Changing an antibody Fv against a bacterial PD-(D/E)XK nuclease superfamily protein

Target sequence: MVAASGVKVQSEVLTSRGRIDLVVMTAHTTWIMEFKCGQSAEAGLRQIYEKGYADRYRGLGKKLMLMGIGFDSGKRCVSGWRMEATNDGNGHK

Starting design: VH: QVQLQQSGPELVRPGVSVKISCKGSGYTFTDYEMHWVKQSHAESLEWIGVILPQLNLINYNQKFKDKATMTVDISSSTAYLELARLTSEDSAIYYCARQDIDTNALKYWGQGTLVTVSS VL: DIVMTQTPKFLLVSAGDKVTITCKASQSVDKYLTWYQQKPGQSPKLLIYYASKRHTGVPDRFTGSGYGTDFTFTISTVQAEDLAVYFCQQNLETRYTFGGGTKVEIK

This is the structural model for those sequences.
């Protein structure tokens, strides 16, 4: 995964309730991503909600994209993904 | 005012390739999935694949894996569908459609690009 | 791939009739079932998402229901402007498939 120019990428971001696999920040959007090997993309998305990973990124005036990504380790490829948008708490929509 | 503007109709001979464009405007192009859909006749919609530009994630319908190539040009907010080695079976209307996160559905559609392969 | 079987393929009805269209998935798609309307010469239009939620601006005569493998789309009192082809689509994860479509004509 390659960061584009003007994009901030943070991996393995520690929180009080767990570790976020990847955070990608662009000018307009913060992406919070969880990868699951051998599990569905839905499981990754559920973990983001259950661990409250978005909480530290609310109120910053950016769109939040929550993303679960399934990975097939046998084929070494992304098997699928599921995204949900959430507001940053101040109604940017 | 999300808009998807596709390139014009193509009339081509068998065996050549064609590249269709879809320019997105009114939204942050890199944040949303772009899908491609083939319509061979009024009652036939086939999903070709999806590209997510921000992360360069791509997934193809297996039927189209050796026929279609999806790319994007982020600087121009344009998605492309290239169709290789055309046959009469490739004659169809091709749509780009942008996924909408809130509905998890293809909410925004281009006007369609007619590709006609002379047999 | 998940096969979506849509029935019937064709309906000829009178204005005011009830239209019922079904979609069956070859495996569970949970709630991830969408209905589109395509009027002649137009691009598809989103009507129903998450199996039963009406998209903004869609008249309440259009309803959807179902979960898992069996889904139903209904037009309670069909109008002349509802002449279209209707498609279901599963959108579980990133590998979508469409049903075969149902052409609705008004006599």
């Amino acid at each position: 995964m390659v960061a584009a120019s003007g994009v901030k990428v943070q991996s393995e971001v520690l929180t009080s309730r767990g570790r976020i696999d990847l955070v990608v920040m662009t000018a307009h959007t913060t992406w919070i991503m969880e990868f699951k090997c051998g599990q569905s993309a839905e499981a990754g998305l559920r973990q983001i909600y259950e661990k409250g990973y978005a909480d530290r990124y609310r109120g910053l005036g950016k769109k939040l994209m929550l993303m679960g990504i399934g990975f097939d380790s046998g084929k070494r490829c992304v098997s699928g993904w599921r995204m949900e948008a959430t507001n940053d708490g101040n109604g940017h929509k | 005012q999300v808009q998807l503007q596709q390139s014009g109709p193509e009339l081509v001979r068998p065996g050549v390739s064609v590249k269709i464009s879809c320019k997105g405007s009114g939204y942050t192009f890199t944040d949303y999935e772009m899908h491609w859909v083939k319509q061979s006749h009024a009652e036939s919609l086939e999903w070709i694949g999806v590209i997510l530009p921000q992360l360069n994630l791509i997934n193809y319908n297996q039927k189209f894996k050796d026929k279609a190539t999806m790319t994007v040009d982020i600087s121009s907010s344009t998605a492309y569908l290239e169709l290789a080695r055309l046959t009469s079976e490739d004659s169809a209307i091709y749509y780009c459609a942008r996924q909408d996160i809130d509905t998890n559905a293809l909410k925004y559609w281009g006007q369609g690009t007619l590709v006609t392969v002379s047999s | 791939d998940i096969v979506m079987t849509q029935t019937p393929k064709f309906l000829l009805v009178s204005a005011g009739d009830k239209v019922t269209i079904t979609c069956k998935a070859s495996q569970s798609v949970d709630k991830y079932l969408t209905w589109y309307q395509q009027k002649p010469g137009q691009s598809p239009k989103l009507l129903i998402y998450y199996a039963s939620k009406r998209h903004t601006g869609v008249p309440d005569r259009f309803t959807g229901s179902g979960y898992g493998t069996d889904f139903t789309f209904t037009i309670s009192t069909v109008q002349a402007e509802d002449l279209a082809v209707y498609f279901c689509q599963q959108n579980l994860e990133t590998r979508y498939t469409f049903g075969g479509g149902t052409k609705v004509e008004i006599k």

The starting design sits across the target's strands. Heavy V50, L52, Q54, L55, L57 and I101 cover a greasy surface that includes target W31, M33, M65, M67, W81 and M83. Heavy D31 and Y32 make polar contacts with target K63, while the light chain reaches target E42, W81 and R82. Numbering is sequential along each chain. Every structure and outcome here comes from a prediction model, and nothing is measured in a lab.

Round 1. The changes are heavy D102->M and light N91->S/L92->P. Heavy D102 forms a salt bridge with target K93, and both light residues graze target R82. The variant is predicted to come out about level with the working design, which stays. Heavy M102 only brushes target A85, but light S91 and P92 make backbone hydrogen bonds with target R82, perhaps offsetting the lost charge pair.

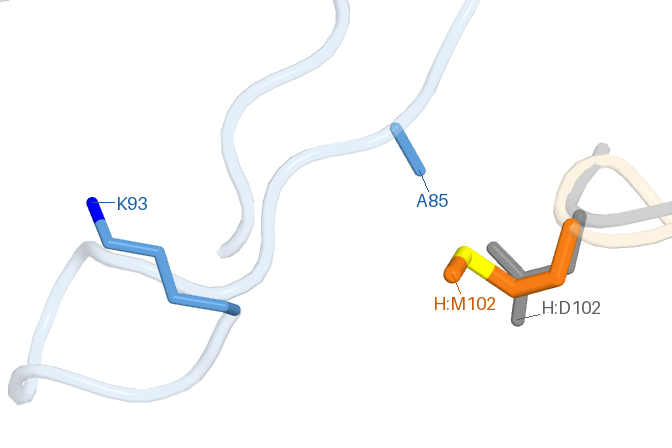
Heavy D102->M near target A85 and K93, with the old side chain gray, the new one orange and target residues blue. These views use one predicted model apiece and draw its polar contacts as dashes; a bond that most other predictions lack is treated as absent in the text.

Round 2. Heavy L52->Y replaces a leucine resting against target W31, M67 and M83. The binder is expected to grip more loosely, so the change is dropped. Tyrosine loses target M67, and heavy D31 lets go of target T29 and W31. The larger, stiffer ring probably fits poorly and displaces nearby contacts.

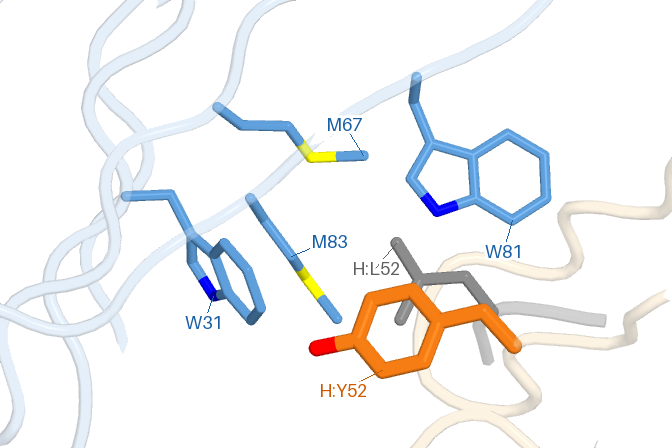
Heavy L52->Y with target W31, M67, W81 and M83.

Round 3. The changes are heavy D31->S/Y32->F/L55->Y. Heavy D31 touches target T29 and W31 and pairs with K63, heavy Y32 hydrogen-bonds to that lysine, and heavy L55 meets target M33 and M67. The predicted consequence is greatly weakened binding, and the set is discarded. The complex has no reliable placement, so no new contacts can point to a cause.

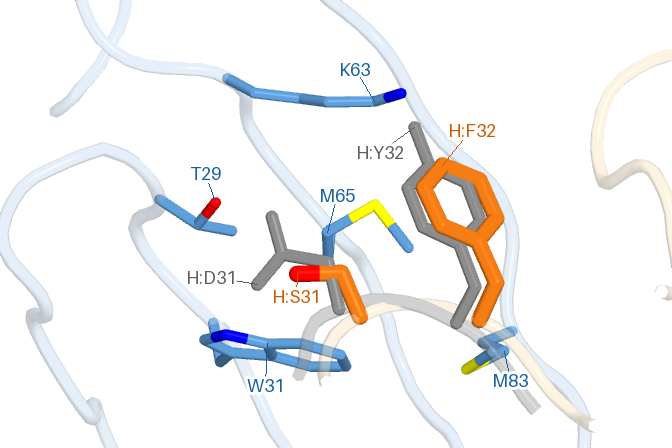
Heavy D31->S/Y32->F with target T29, W31, K63, M65 and M83.

Round 4. Heavy Y32->G/L52->F/N59->A alters residues that contact, respectively, target K63, the W31/M67/M83 patch and W81. The complex is predicted to form less readily, and the working design stays. Heavy F52 and A59 keep their partners, while heavy G32 has no lasting contact. Ring bulk or glycine's flexibility could be costly, but the contacts do not decide.

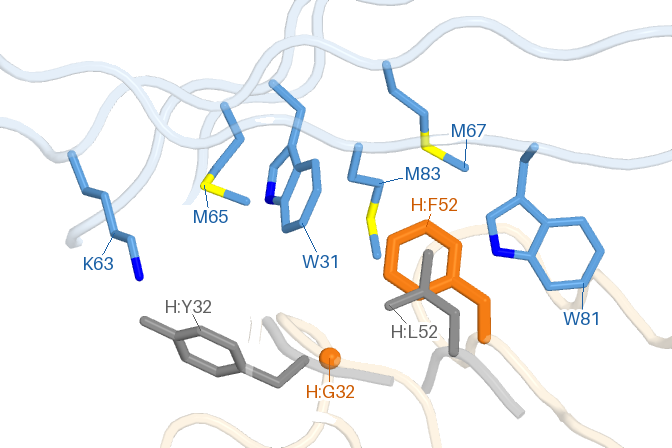
Heavy L52->F/Y32->G with target W31, K63, M65, M67, W81 and M83.

Round 5. The changes are heavy T28->I/I101->V and light Y32->F. Heavy T28 grazes target H28, heavy I101 lies against target M65, M83, E84 and A85, and light Y32 touches target R82 and hydrogen-bonds to E42. The prediction is better, and this becomes the working design. Heavy I28 now rests on target H28, heavy V101 gives up only E84, and light F32 keeps R82 without the hydrogen bond. Added nonpolar contact may help, though no change is isolated.

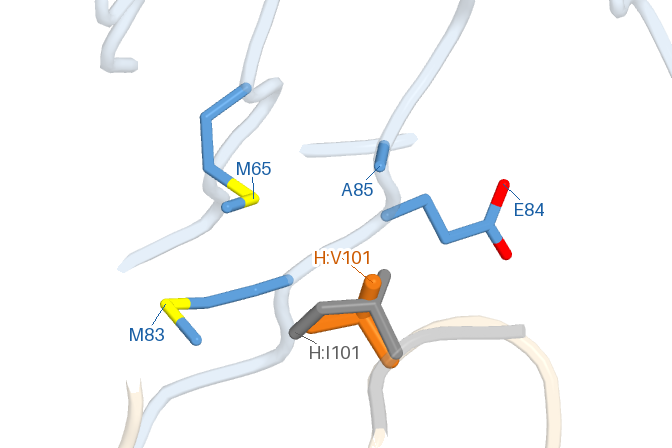
Heavy I101->V with target M65, M83, E84 and A85.

Round 6. Heavy Y32->N replaces the tyrosine that hydrogen-bonds to target K63. Predicted binding increases, and the change is kept. Asparagine makes no consistent contact, and heavy D31 loses its salt bridge to target K63, but heavy Q54 gains target T26 and heavy L55 gains W31. The benefit seems indirect, perhaps a resettling of the loops. Smallness alone may not suffice, since the glycine variant fell behind, albeit with other changes.

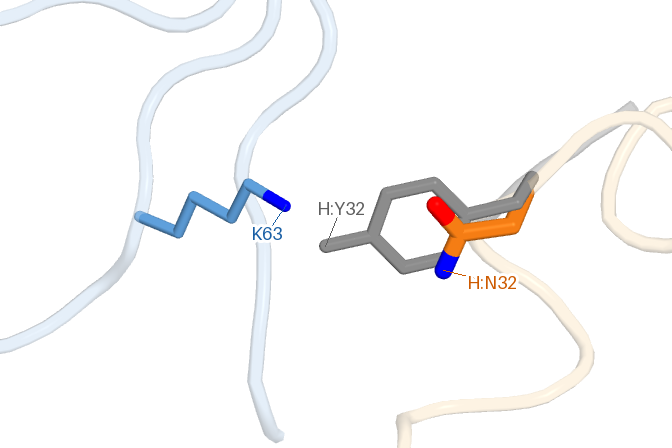
Heavy Y32->N with target K63.

Round 7. Light R95->P replaces an arginine that only skims target S79. The variant should come out behind the working design in prediction, and is set aside. Proline has no stable contact, light E93 loses its hydrogen bond to the target A41 backbone, and the heavy Q54 and L55 contacts just gained disappear. Proline's rigidity probably reshapes the loop and disturbs how both chains sit.

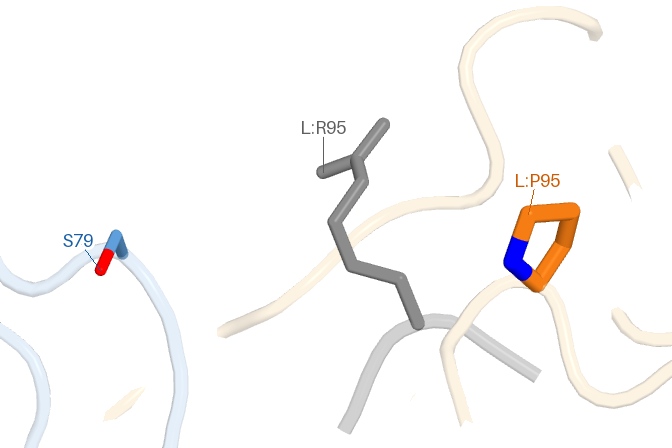
Light R95->P with target S79.

Round 8. The changes are heavy E33->I/Q54->M/L55->I. Heavy E33 hydrogen-bonds to target W81 and touches M83, heavy Q54 meets target T26 and W31, and heavy L55 covers target W31, M33 and M67. The binder is expected to grip more tightly, and all are carried forward. The pose shifts: heavy I33 covers target W31 and M83, heavy M54 adds target V7, and heavy I55 meets target V24 and M33. Heavy D31 leaves target T29 and hydrogen-bonds to T26. Nonpolar side chains likely suit this greasy face, where polar groups are costly to bury, but the credit belongs to the set.

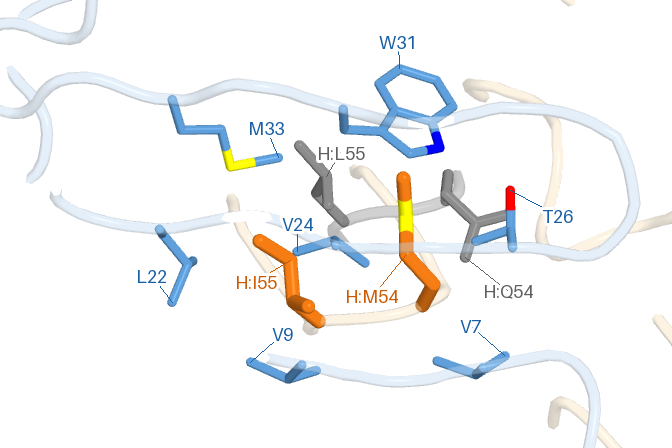
Heavy L55->I/Q54->M with target V7, V9, L22, V24, T26, W31 and M33.

Round 9. The changes are heavy V101->I/T103->Y and light E93->G. Heavy V101 touches target K63 and M65, heavy T103 grazes target K93, and light E93 forms a salt bridge with target R82. Modelled binding weakens, so none is kept. Heavy I101 meets target W31 and M65, and heavy Y103 finds no steady partner. The salt bridge goes, as do hydrogen bonds to the backbone of target V78, W81 and M83, losses that plausibly explain the decline.

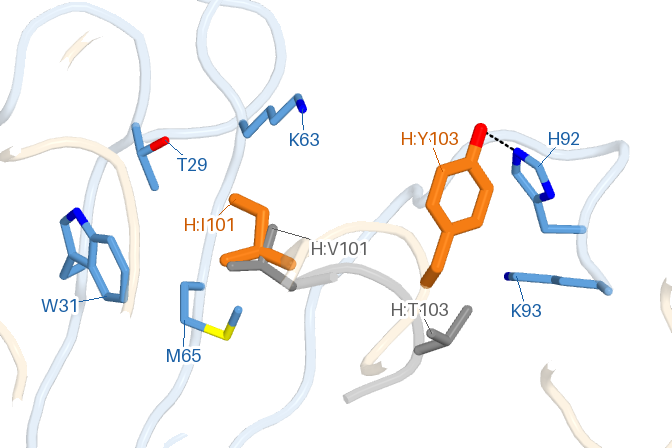
Heavy V101->I/T103->Y with target T29, W31, K63, M65, H92 and K93.

Round 10. The changes are heavy L52->Y/N59->L and light F32->R. Heavy L52 now rests on target M67 and W81, heavy N59 hydrogen-bonds to the target V78 backbone, and light F32 touches target E84. The complex is predicted to form far less readily, and the set is dropped. Heavy Y52 hydrogen-bonds to target W31 and light R32 pairs with target E84, but heavy L59, lying along target V78 to W81, loses asparagine's bond. Contacts with target V7 and A27 also vanish, suggesting that the new bonds come at the expense of overall fit.

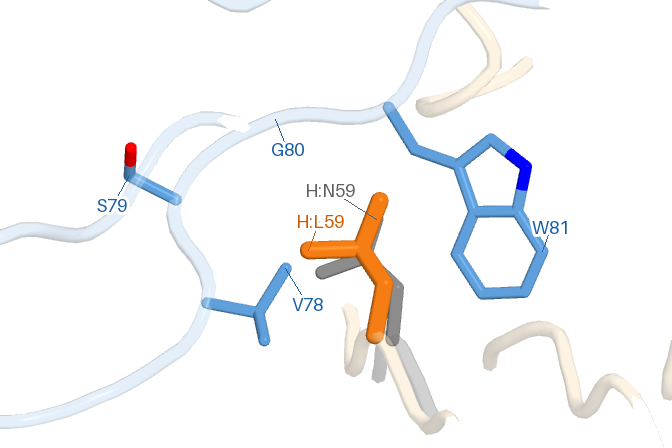
Heavy N59->L with target V78, S79, G80 and W81.

Round 11. Heavy N59->P replaces the asparagine that touches target V78 and W81 and bonds to the V78 backbone. The prediction is much worse than for the working design, which stays. Proline keeps both neighbours but cannot donate a hydrogen bond, and heavy L57 loses target W81. The missing bond, also absent with leucine, probably matters, and proline may distort the binder's backbone too.

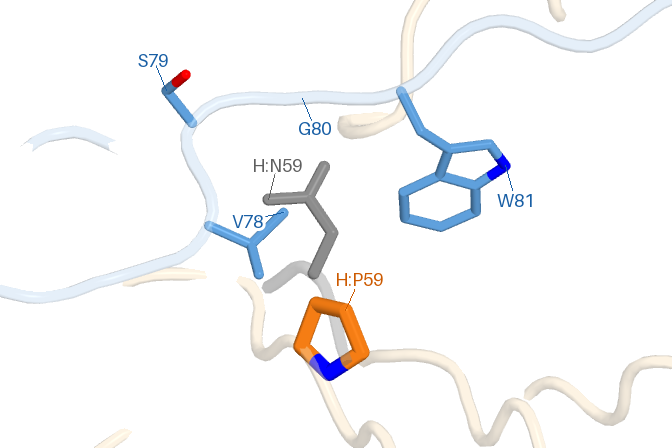
Heavy N59->P with target V78, S79, G80 and W81.

Round 12. The changes are heavy N32->M/L52->S and light Y49->Q. Heavy N32 has no regular partner, heavy L52 covers target M67 and W81, and light Y49 skims target K93. Predicted binding decreases sharply, and the variant is discarded. Its position on the target is uncertain. Serine may leave a gap on the nonpolar patch, though that is only a guess.

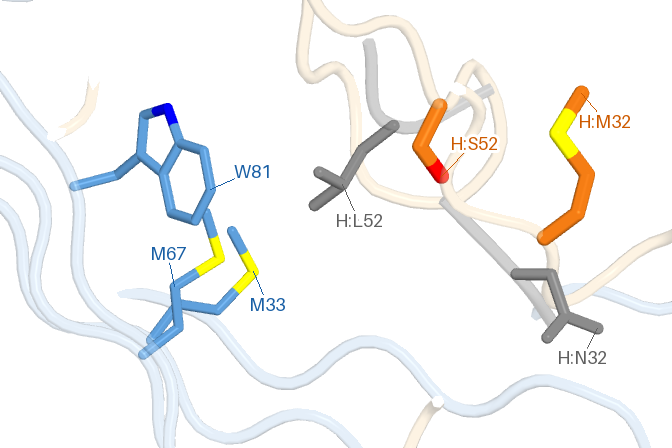
Heavy L52->S/N32->M with target M33, M67 and W81.

Round 13. The changes are heavy L57->V and light T94->I/Y96->R. Heavy L57 touches target V78 and W81, light T94 hydrogen-bonds to the target W81 backbone, and light Y96 brushes target M83. The variant is predicted to finish far behind and is not kept. No dependable complex emerges. Losing threonine's hydroxyl or bringing charge near the methionine could each be responsible.

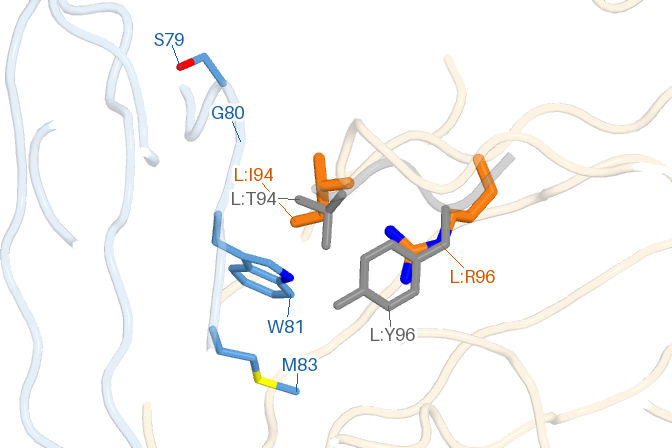
Light T94->I/Y96->R with target S79, G80, W81 and M83.

Round 14. The changes are heavy I33->L/L57->I and light L92->H. Heavy I33 covers target W31 and M83, heavy L57 meets target V78 and W81, and light L92 leans on target R82. The expected grip is much looser, so the working design stays. The pose moves: heavy L33 trades target W31 for W81, heavy I57 trades target V78 for M1, and light H92 hardly reaches target R82. Side-chain branching may matter even among similar greasy residues, though histidine could also be the cause.

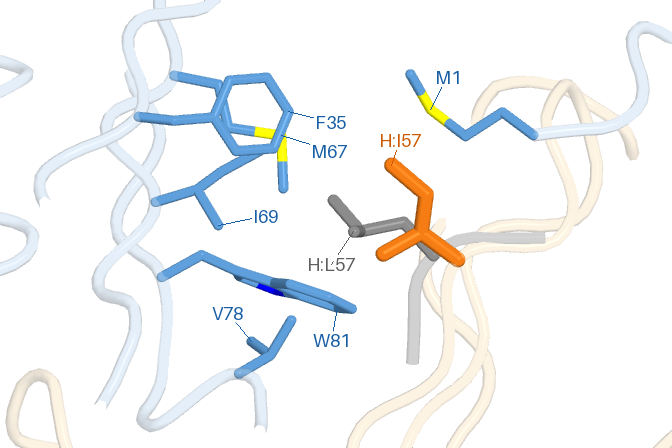
Heavy L57->I with target M1, F35, M67, I69, V78 and W81.

Round 15. The changes are heavy I28->K/L52->F/D102->F. Heavy I28 touches target A27 and H28, heavy L52 meets target M67 and W81, and heavy D102 now pairs with target K63. Computed binding is greatly weakened, and the set is dropped. Heavy K28 bonds to the target S5 backbone, heavy F52 adds target W31, and heavy F102 lies against target K63, M65 and A85. The extra packing apparently cannot repay the lost salt bridge and heavy D31's lost bonds to target T26 and A27.

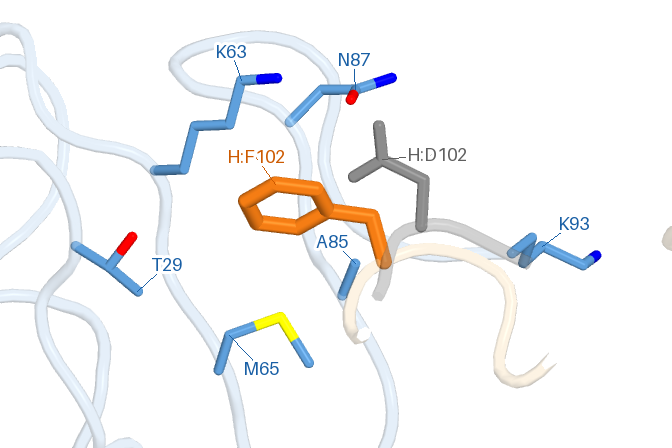
Heavy D102->F with target T29, K63, M65, A85, N87 and K93.

Round 16. The changes are heavy D31->H and light Y49->Q/L92->W. Heavy D31 hydrogen-bonds to target T26, A27 and H28, light Y49 grazes target K93, and light L92 touches target R82. The complex is predicted to form much less readily, and the changes are left out. The binder cannot be placed with confidence. Disrupting aspartate's hydrogen bonds is one plausible cause, and tryptophan's bulk is another.

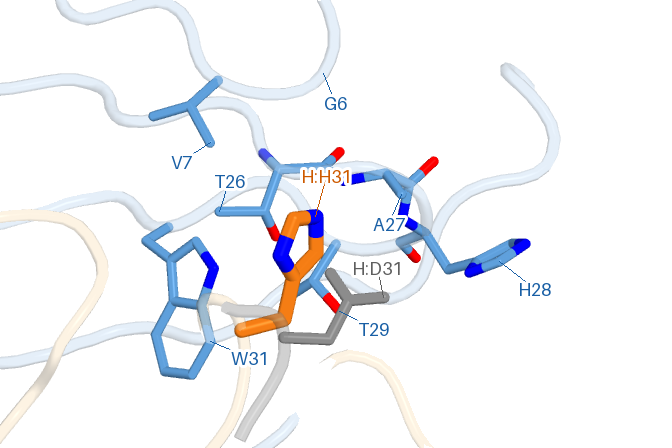
Heavy D31->H, laid onto the earlier design's pose, with target G6, V7, T26, A27, H28, T29 and W31.

The best design overall comes from round 8 and carries heavy T28->I/Y32->N/E33->I/Q54->M/L55->I/I101->V and light Y32->F. Its interface is confidently modelled, and it is predicted to bind far better than the start.

Final design: VH: QVQLQQSGPELVRPGVSVKISCKGSGYIFTDNIMHWVKQSHAESLEWIGVILPMINLINYNQKFKDKATMTVDISSSTAYLELARLTSEDSAIYYCARQDVDTNALKYWGQGTLVTVSS VL: DIVMTQTPKFLLVSAGDKVTITCKASQSVDKFLTWYQQKPGQSPKLLIYYASKRHTGVPDRFTGSGYGTDFTFTISTVQAEDLAVYFCQQNLETRYTFGGGTKVEIK

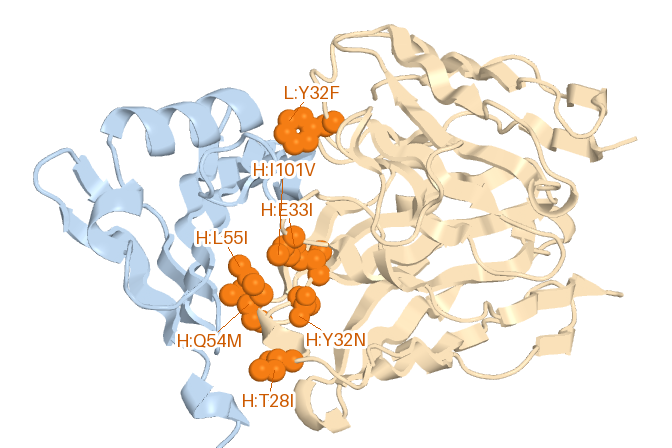
The whole final complex, with the target pale blue, the binder pale orange and side chains that differ from the start as orange spheres.

The predictions favor flexible or branched nonpolar side chains over the target's strands. Heavy I33, L52, M54, I55, L57 and V101 together cover target V7, V24, W31, M33, M65, M67, V78, W81 and M83, while heavy I28 rests against target A27 and H28.

Around that core they favor polar anchors: heavy D31 at the target T26 to H28 turn, heavy N59 at the target V78 backbone and light T94 at the target W81 backbone. Acidic heavy D102 and light E93 complement target K63 and R82. At heavy 32, asparagine is preferred to tyrosine despite making no steady contact.

The clearest things to avoid are tyrosine at heavy 52 and proline at heavy 59 or light 95, each tested alone. Phenylalanine or serine at heavy 52, and stripping the final design's polar anchors, also look unfavorable, though that evidence comes mostly from combined changes.